The target is a zinc finger CGNR domain-containing protein from Ktedonobacterales.

Target sequence: MTKERTVSETKARGTESSALFLSGSLALDLVNTEMVVRGKKRDVLSSPDELSHWWQEALAHHPEREHVEGEELAINWTLELLEAVKEVRQALRTLCTHLVEEQAATAEDLEALNRVLSLGYQSLQQTAQGAIIAVYRAHDQQKGRILLPIALSAFRLLTEAERQRLHKCKNERCILFFYDTTKSGTRQWCSLGCLNRSRSIHRYQQIKEQTLQKQKEPAR

Starting binder sequence: MTFFERHGASREAEREFARKLREKYGPDADIWEVADLLFFDPEFSALFSEEQIDEADLDELIKEVL

A model of the two together, with the target as the first chain:
Amino acid sequence: MTKERTVSETKARGTESSALFLSGSLALDLVNTEMVVRGKKRDVLSSPDELSHWWQEALAHHPEREHVEGEELAINWTLELLEAVKEVRQALRTLCTHLVEEQAATAEDLEALNRVLSLGYQSLQQTAQGAIIAVYRAHDQQKGRILLPIALSAFRLLTEAERQRLHKCKNERCILFFYDTTKSGTRQWCSLGCLNRSRSIHRYQQIKEQTLQKQKEPAR
Amino acid sequence: MTFFERHGASREAEREFARKLREKYGPDADIWEVADLLFFDPEFSALFSEEQIDEADLDELIKEVL
Repeated sequence: MTKERTVSETKARGTESSALFLSGSLALDLVNTEMVVRGKKRDVLSSPDELSHWWQEALAHHPEREHVEGEELAINWTLELLEAVKEVRQALRTLCTHLVEEQAATAEDLEALNRVLSLGYQSLQQTAQGAIIAVYRAHDQQKGRILLPIALSAFRLLTEAERQRLHKCKNERCILFFYDTTKSGTRQWCSLGCLNRSRSIHRYQQIKEQTLQKQKEPAR
Repeated sequence: MTFFERHGASREAEREFARKLREKYGPDADIWEVADLLFFDPEFSALFSEEQIDEADLDELIKEVL
């Protein structure tokens, strides 16, 4: 790595140090709080305070999410809650990896998600205008207010989405997942930055292979 | 100067790119569809193989050809 990357990193750090919200899936956005930056694994959720900041931003990115009763109430951002969120993140990453690589979830994957879904239940509520709406209620108000919306996002991804559109970024040095919402299903990288990095690697390998081929041919 | 001209390519190549883009992806192609054709179609990928092309570049190309 070079000194020139330091200047790039200052500008890119301002952009890349932010949490990523790639595809309108809260569950995938949680998985993507782990990322690779300059060859090093980075975790956005490094403390209860970082979890709190991430959650505020995540809510703003997902107005369409399933709402949990009391979600506007203060959350006690503890280390215990952080560890619970990280445990769910790991289970979701394992699930996504199996779906992408094996085209199937395991029974253990589904059981892990079902345990989180069991933190609450759907109920009916009537608005002041008379509309009847679904409201989710949590058995555990601290964990349920954050974990249940995440699990419901994963539930929708698994039951309603086209699973062939779930991708791990094609850049081998990247660990991000995304759901391809393009009309033709052509998105294979999490970002144009990763596409460009992958393109540069591919071109270099083509030149190297052509050089080796020419060296072998003249000798024979 | 157009995107193709800035990279040493002809206006004829740009017209062919626009034609192929519309044929393959339609008149409302998105940035990923543009990138797919530009970077991975053999006719065009060699023209830009050494270039760092960012989102702003692709957005400008989209405005020029769609």

All structures and binding outcomes described here are computational estimates, and none has been measured experimentally.

## Trial 1: E51A and I53L

The binder's loop residues E51 and I53 form backbone hydrogen bonds to the target's R199 and N196, respectively. What happens when E51A and I53L are made together?

Prediction: Binding is expected to improve, and this design becomes the reference. Both backbone bonds survive, as they need no particular side chain. The binder's Q52 now packs against the target's N196, while its E55 leaves the target's L192. The loop may sit more favorably, but neither substitution can be credited alone.

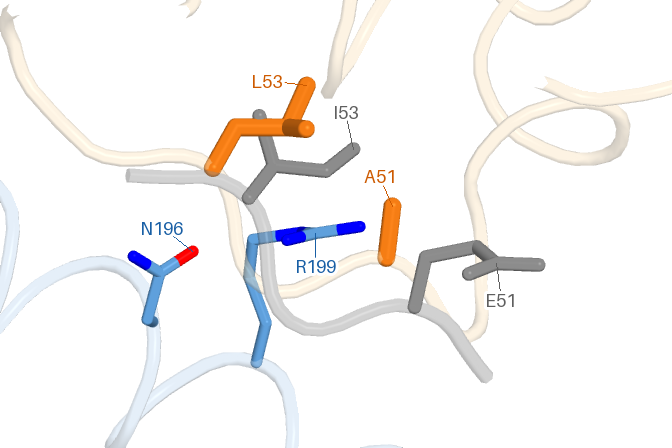
E51A and I53L beside the target's N196 and R199, with old side chains in gray, new ones in orange and target residues in blue. Here and below, any dashes link polar atoms that lie close in one sampled model; only those that persist from model to model count as bonds in the text.

## Trial 2: E33A

E33, in the binder's third helix, packs against the target's S184 and hydrogen-bonds to it. How does shortening it with E33A affect binding?

Prediction: The substitution is predicted to diminish binding, so the reference stands. A33 makes a backbone hydrogen bond to the target's T186, and the binder's D30 picks up S184. However, the binder's W32 loses the target's T182, and its Q52 and L53 lose their contacts with the target's N196. These wider losses may matter more than the missing glutamate itself.

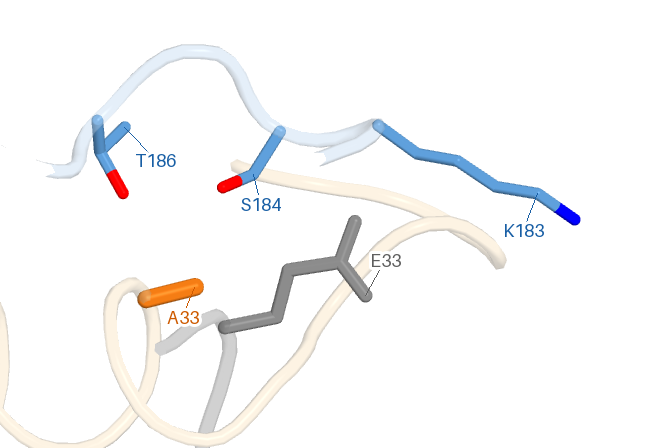
E33A with the target's K183, S184 and T186.

## Trial 3: D36M

The binder's D36, also in the third helix, has no consistent contact with the target. What does D36M do?

Prediction: Predicted binding is stronger, and D36M is carried forward. M36 only grazes the target's T186, Q188 and W189, while the binder's E55 returns to the target's L192. A flexible, nonpolar side chain may suit the neighborhood of a tryptophan better than a charged one, although such light contacts do not fully explain the gain.

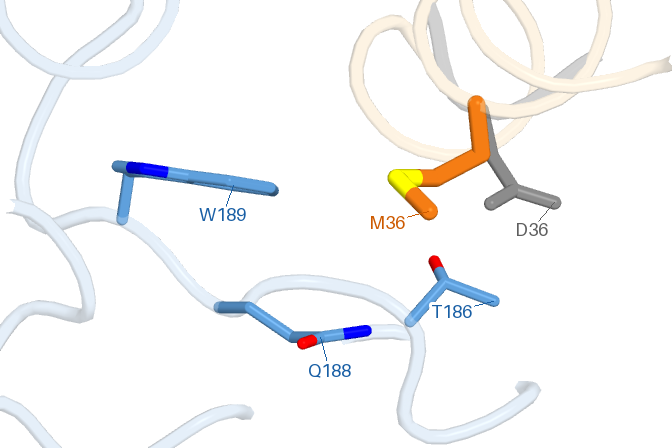
D36M near the target's T186, Q188 and W189, with the old binder overlaid on the new pose.

## Trial 4: E33L and Q52L

In the current reference, the binder's E33 forms a salt bridge with the target's K183, hydrogen-bonds to S184 and packs against S184 and T186. The binder's loop residue Q52 rests on the target's N196 and hydrogen-bonds to S200. What follows from combining E33L and Q52L?

Prediction: The pair is predicted to impair binding severely and is dropped. The binder can no longer be placed reliably on the target, so there are no new contacts to interpret. Putting greasy side chains against two polar patches is a plausible cause, but their separate effects are unknown.

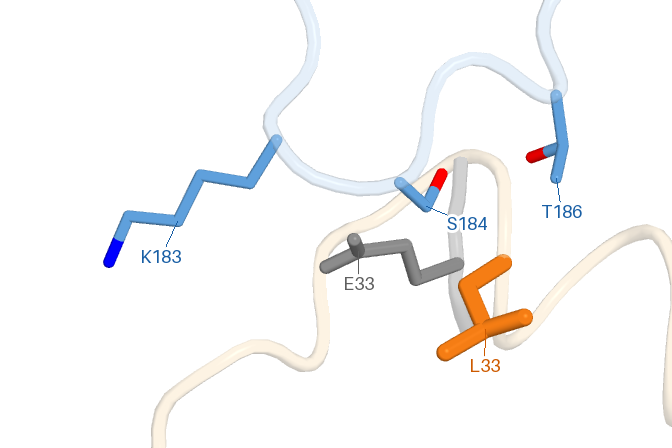
E33L with the target's K183, S184 and T186.

## Trial 5: D28N and A29E

In the loop before the binder's third helix, D28 forms a salt bridge with the target's K183, and A29 brushes the same lysine. What is the effect of moving the negative charge along with D28N and A29E?

Prediction: This is expected to hurt, and the reference stays. Neutral N28 hardly reaches K183, and E29 finds no stable partner. The likely cost is an unreplaced salt bridge, though the substitutions are not tested separately.

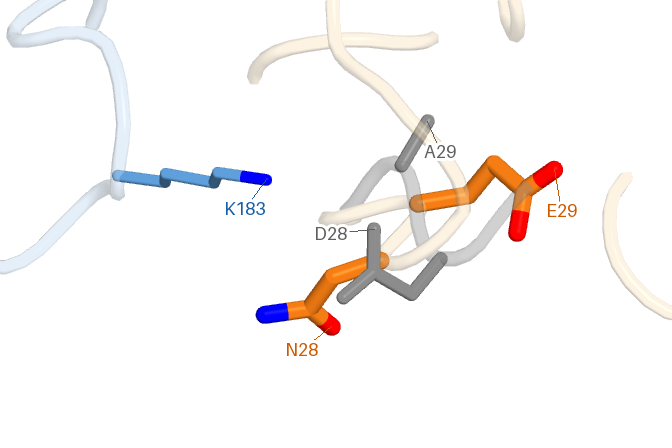
D28N and A29E near the target's K183.

## Trial 6: I31M

I31, in the binder's third helix, packs against the target's L192. How does the unbranched side chain of I31M compare?

Prediction: Predicted binding is essentially unchanged, so I31 stays. M31 also lies against L192, and the binder's S49 adds a backbone hydrogen bond to the target's R199. Either nonpolar side chain appears able to cover this leucine.

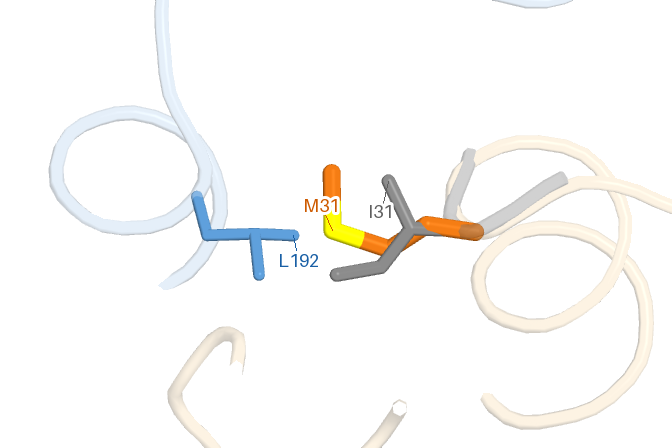
I31M beside the target's L192.

## Trial 7: Q52E

The binder's Q52 packs on the target's N196 and hydrogen-bonds to S200. Q52E keeps its shape but adds a negative charge. Does that matter?

Prediction: The substitution is expected to make little difference and is not kept. E52 still rests on N196 without the bond to S200, and the binder's S49 gains a backbone bond to the target's R199. A polar side chain of this size seems sufficient, with or without the S200 bond.

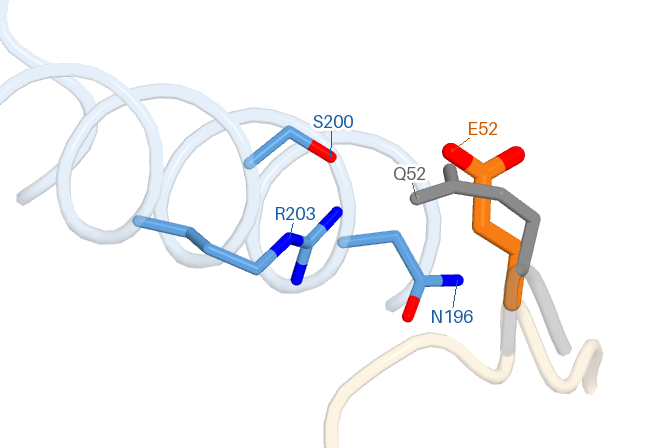
Q52E with the target's N196, S200 and R203.

## Trial 8: F39Q

F39, in the binder's third helix, lies against the target's L195 and R199. What happens when F39Q replaces the ring with an amide?

Prediction: Weaker binding is predicted, and F39 is retained. Q39 hydrogen-bonds to R199 and packs against it, but no longer covers L195. The binder's Q52 also loses the target's S200, and its E55 loses the target's L192. A hydrogen bond is probably poor compensation for a ring that can lie against both a leucine and an arginine.

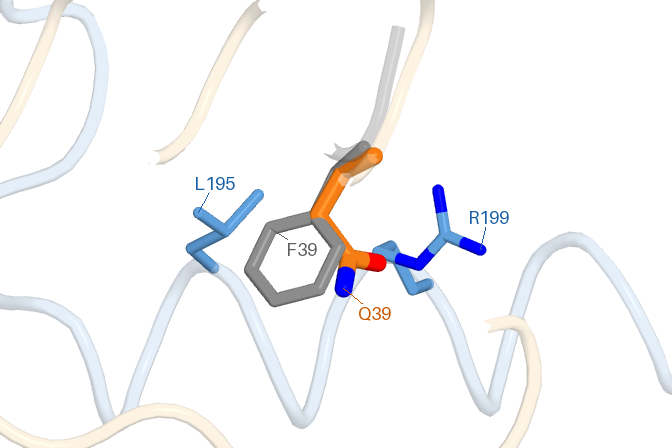
F39Q with the target's L195 and R199.

## Trial 9: D54E and L58F

The binder's loop residue D54 just brushes the target's L192, while L58, in the fourth helix, packs against it. How does the binder respond to enlarging both with D54E and L58F?

Prediction: Predicted binding is much weaker, and neither substitution is kept. E54 forms a salt bridge with the target's R197 and F58 still meets L192, but the binder shifts position. Its M36, F39 and F40 gain packing against the target's W189, N196 and H202, respectively. Meanwhile its S49, A51 and Q52 lose hydrogen bonds to the target's R203, R199 and S200. Extra bulk or the pull of the salt bridge may displace the loop, at a cost that outweighs the new contacts.

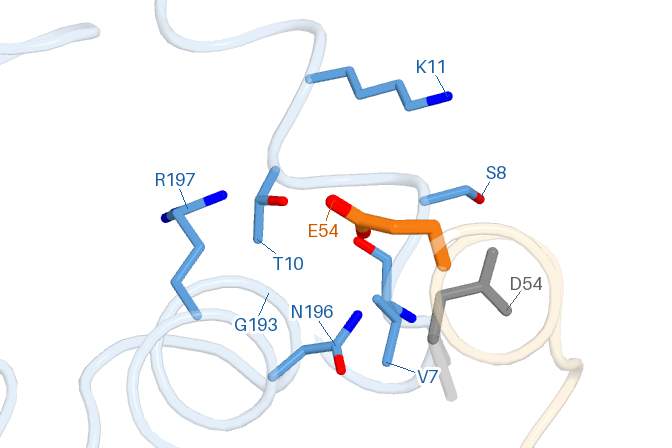
D54E with the target's G193, N196 and R197, and its N-terminal V7, S8, T10 and K11.

## Trial 10: E33A alongside M36

The reference now carries M36, which it lacked in trial 2. Its E33 forms a salt bridge with the target's K183, hydrogen-bonds to S184 and packs against S184 and T186. What does E33A do here?

Prediction: In this background E33A is predicted to boost binding, and it joins the reference. A33 again makes a backbone bond to T186. The binder's D28 gives up its salt bridge with K183 but bonds backbone to backbone with S184, and its D30 bonds to the backbone of K183 and S184. The binder's Q52 loses the target's S200, yet the contacts with N196 survive this time.

A small side chain may let the binder settle closer to this target loop. Only D36M separates the two backgrounds, so the effect of E33A appears to depend on position 36.

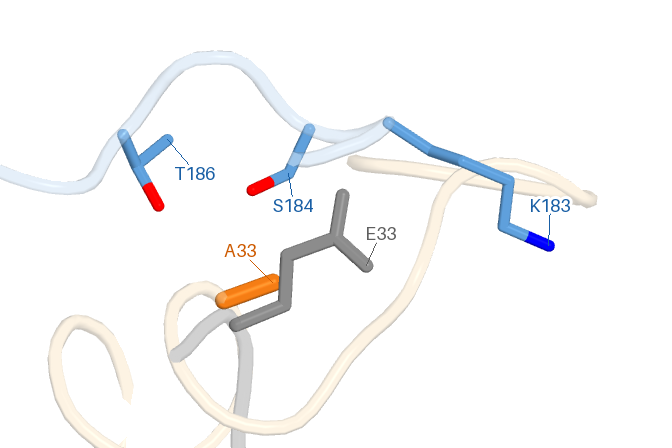
E33A in the M36 background, with the target's K183, S184 and T186.

## Trial 11: D28E

The binder's D28 now packs against the target's K183 and shares a backbone hydrogen bond with S184. What comes of lengthening it with D28E?

Prediction: Predicted binding stays about level, and D28 remains. E28 keeps the packing against K183 but loses the backbone bond, while the binder's Q52 regains the target's S200. The position seems to accept either acidic side chain.

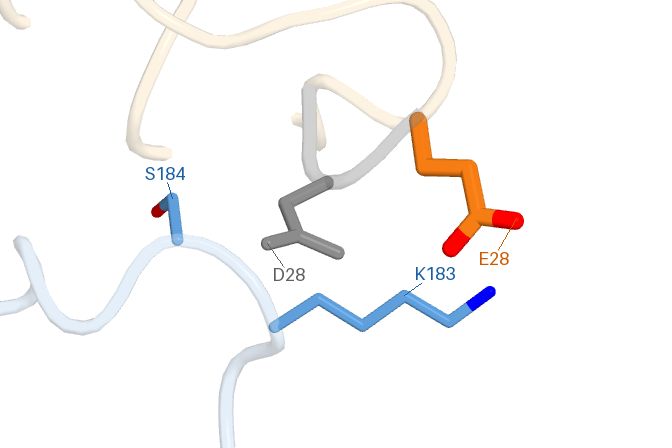
D28E with the target's K183 and S184.

## Trial 12: L58A

L58, in the binder's fourth helix, packs against the target's L192. What is the effect of trimming it with L58A?

Prediction: L58A is expected to help and is carried forward. A58 has no lasting contact with the target, and the binder's A33 loses its backbone bond to the target's T186, so the contacts do not explain the gain. The binder's I31, W32 and L53 still cover L192, and less bulk nearby may let them fit more easily.

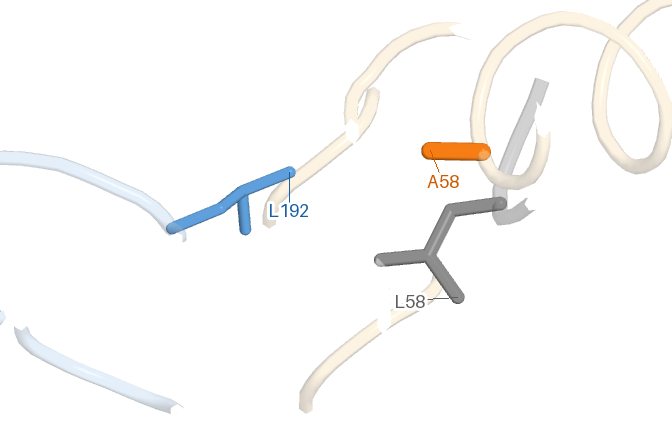
L58A near the target's L192.

## Trial 13: A33S and F40W

In the binder's third helix, A33 lightly touches the target's S184 and T186, and F40 packs against the target's W189 and L195. How do A33S and F40W fare together?

Prediction: They are predicted to diminish binding, leaving the reference as it is. S33 makes the same faint contacts as alanine. W40 keeps W189 but trades L195 for the target's R199. The larger ring may fit the nonpolar patch less well, though a contribution from the serine cannot be excluded.

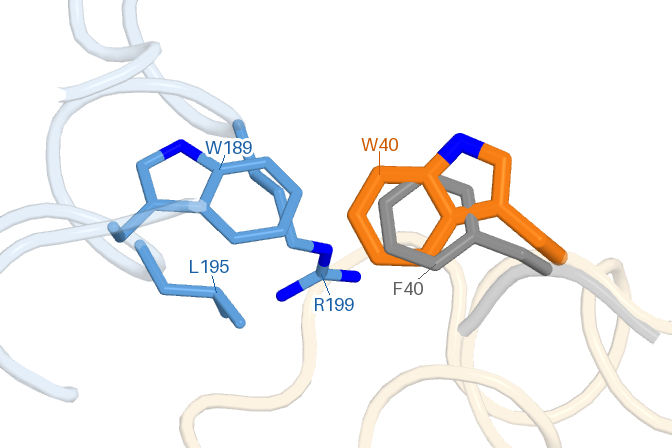
F40W with the target's W189, L195 and R199.

## Trial 14: A35M and A51L

The binder's A35, in the third helix, grazes the target's L192 and L195, and its A51 makes a backbone hydrogen bond to the target's R199. What do A35M and A51L bring?

Prediction: The combination is expected to hurt, so both alanines stay. M35 packs against L195 and L51 keeps the backbone bond. The binder's A33 and Q52 regain bonds to the target's T186 and S200, but its I31 and W32 both lose L192. Methionine may wedge the helix away from that leucine, although this trial cannot separate its effect from that of A51L.

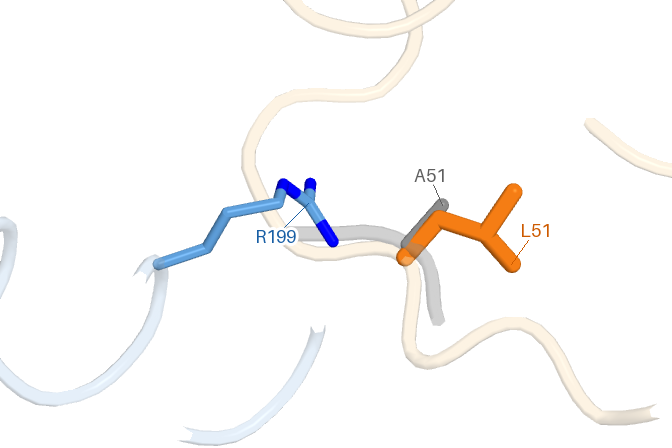
A51L beside the target's R199.

## Trial 15: Q52F

In this reference, the binder's Q52 packs against the target's N196. What happens with an aromatic ring there, as in Q52F?

Prediction: Q52F is predicted to impair binding sharply and is discarded. F52 makes no consistent contact with the target, though the binder's A33 recovers its bond to the target's T186. Glutamate was tolerated here, while leucine was part of the large loss in trial 4. Together, these results suggest that the surface around N196 suits a polar partner.

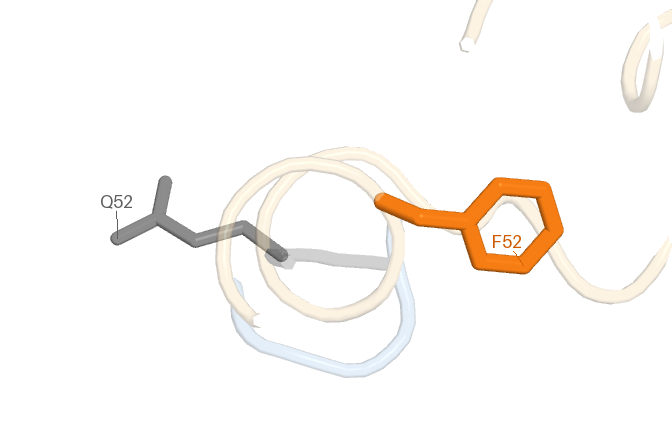
Q52F with the old binder overlaid on the new pose and no target residue near enough to draw.

## Trial 16: D30T

The binder's loop residue D30 packs against the target's S184 and hydrogen-bonds to both its side chain and its backbone. How does D30T change things?

Prediction: Predicted binding is weaker, so D30 is kept. T30 leaves S184 and touches the target's E4 instead. The binder's D28 recovers its salt bridge with the target's K183, and its W32 adds packing against the target's T186 and C190. These gains apparently cannot replace a carboxylate that accepts hydrogen bonds from the target loop.

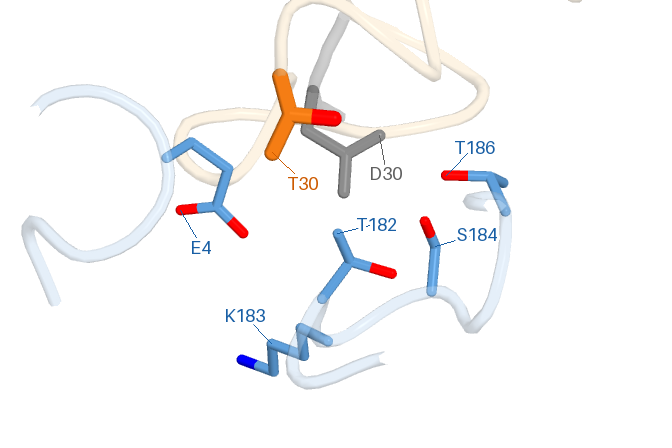
D30T with the target's E4, T182, K183, S184 and T186.

## The best design

The best design is the reference from trial 12, which carries E33A, D36M, E51A, I53L and L58A. Its interface is modelled with confidence, and its predicted binding is far stronger than that of the starting binder.

Final binder sequence: MTFFERHGASREAEREFARKLREKYGPDADIWAVAMLLFFDPEFSALFSEAQLDEADADELIKEVL

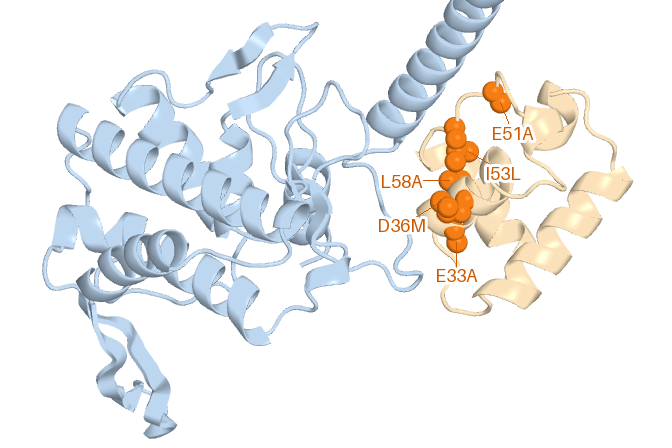
The whole final complex, with the target in pale blue, the binder in pale orange and side chains that differ from the start as orange spheres.

## What this target wants from a binder

The predictions favor nonpolar cover for the target's W189, L192 and L195. The binder's W32 touches all of them, though it was never substituted. Its I31 and L53 meet L192, F39 spans L195 and R199, and F40 spans W189 and L195. Methionine serves as well as isoleucine at binder position 31 and is preferred to aspartate at 36, while phenylalanine is the best-supported choice at 39 and 40.

At the target loop from K183 to T186, the predictions favor aspartate at binder position 30 to hydrogen-bond with S184. Either acidic residue suits position 28, and the untested Y25 adds packing. Alanine is preferred at 33, but only with M36 in place.

Along the target's N196, R199 and R203, the modelled interface relies on backbone hydrogen bonds from the binder's F48, S49, A51 and L53. Binder position 52 does best with glutamine or glutamate against N196, and position 58 with a small side chain.

The predictions argue against large hydrophobic residues at binder position 52, glutamine at 39 and threonine at 30. Added bulk at 35, 40, 51, 54 and 58 also calls for caution, although each was tried only in a pair. They give little reason to pursue a new salt bridge or hydrogen bond at the expense of the nonpolar packing or the loop's backbone bonds.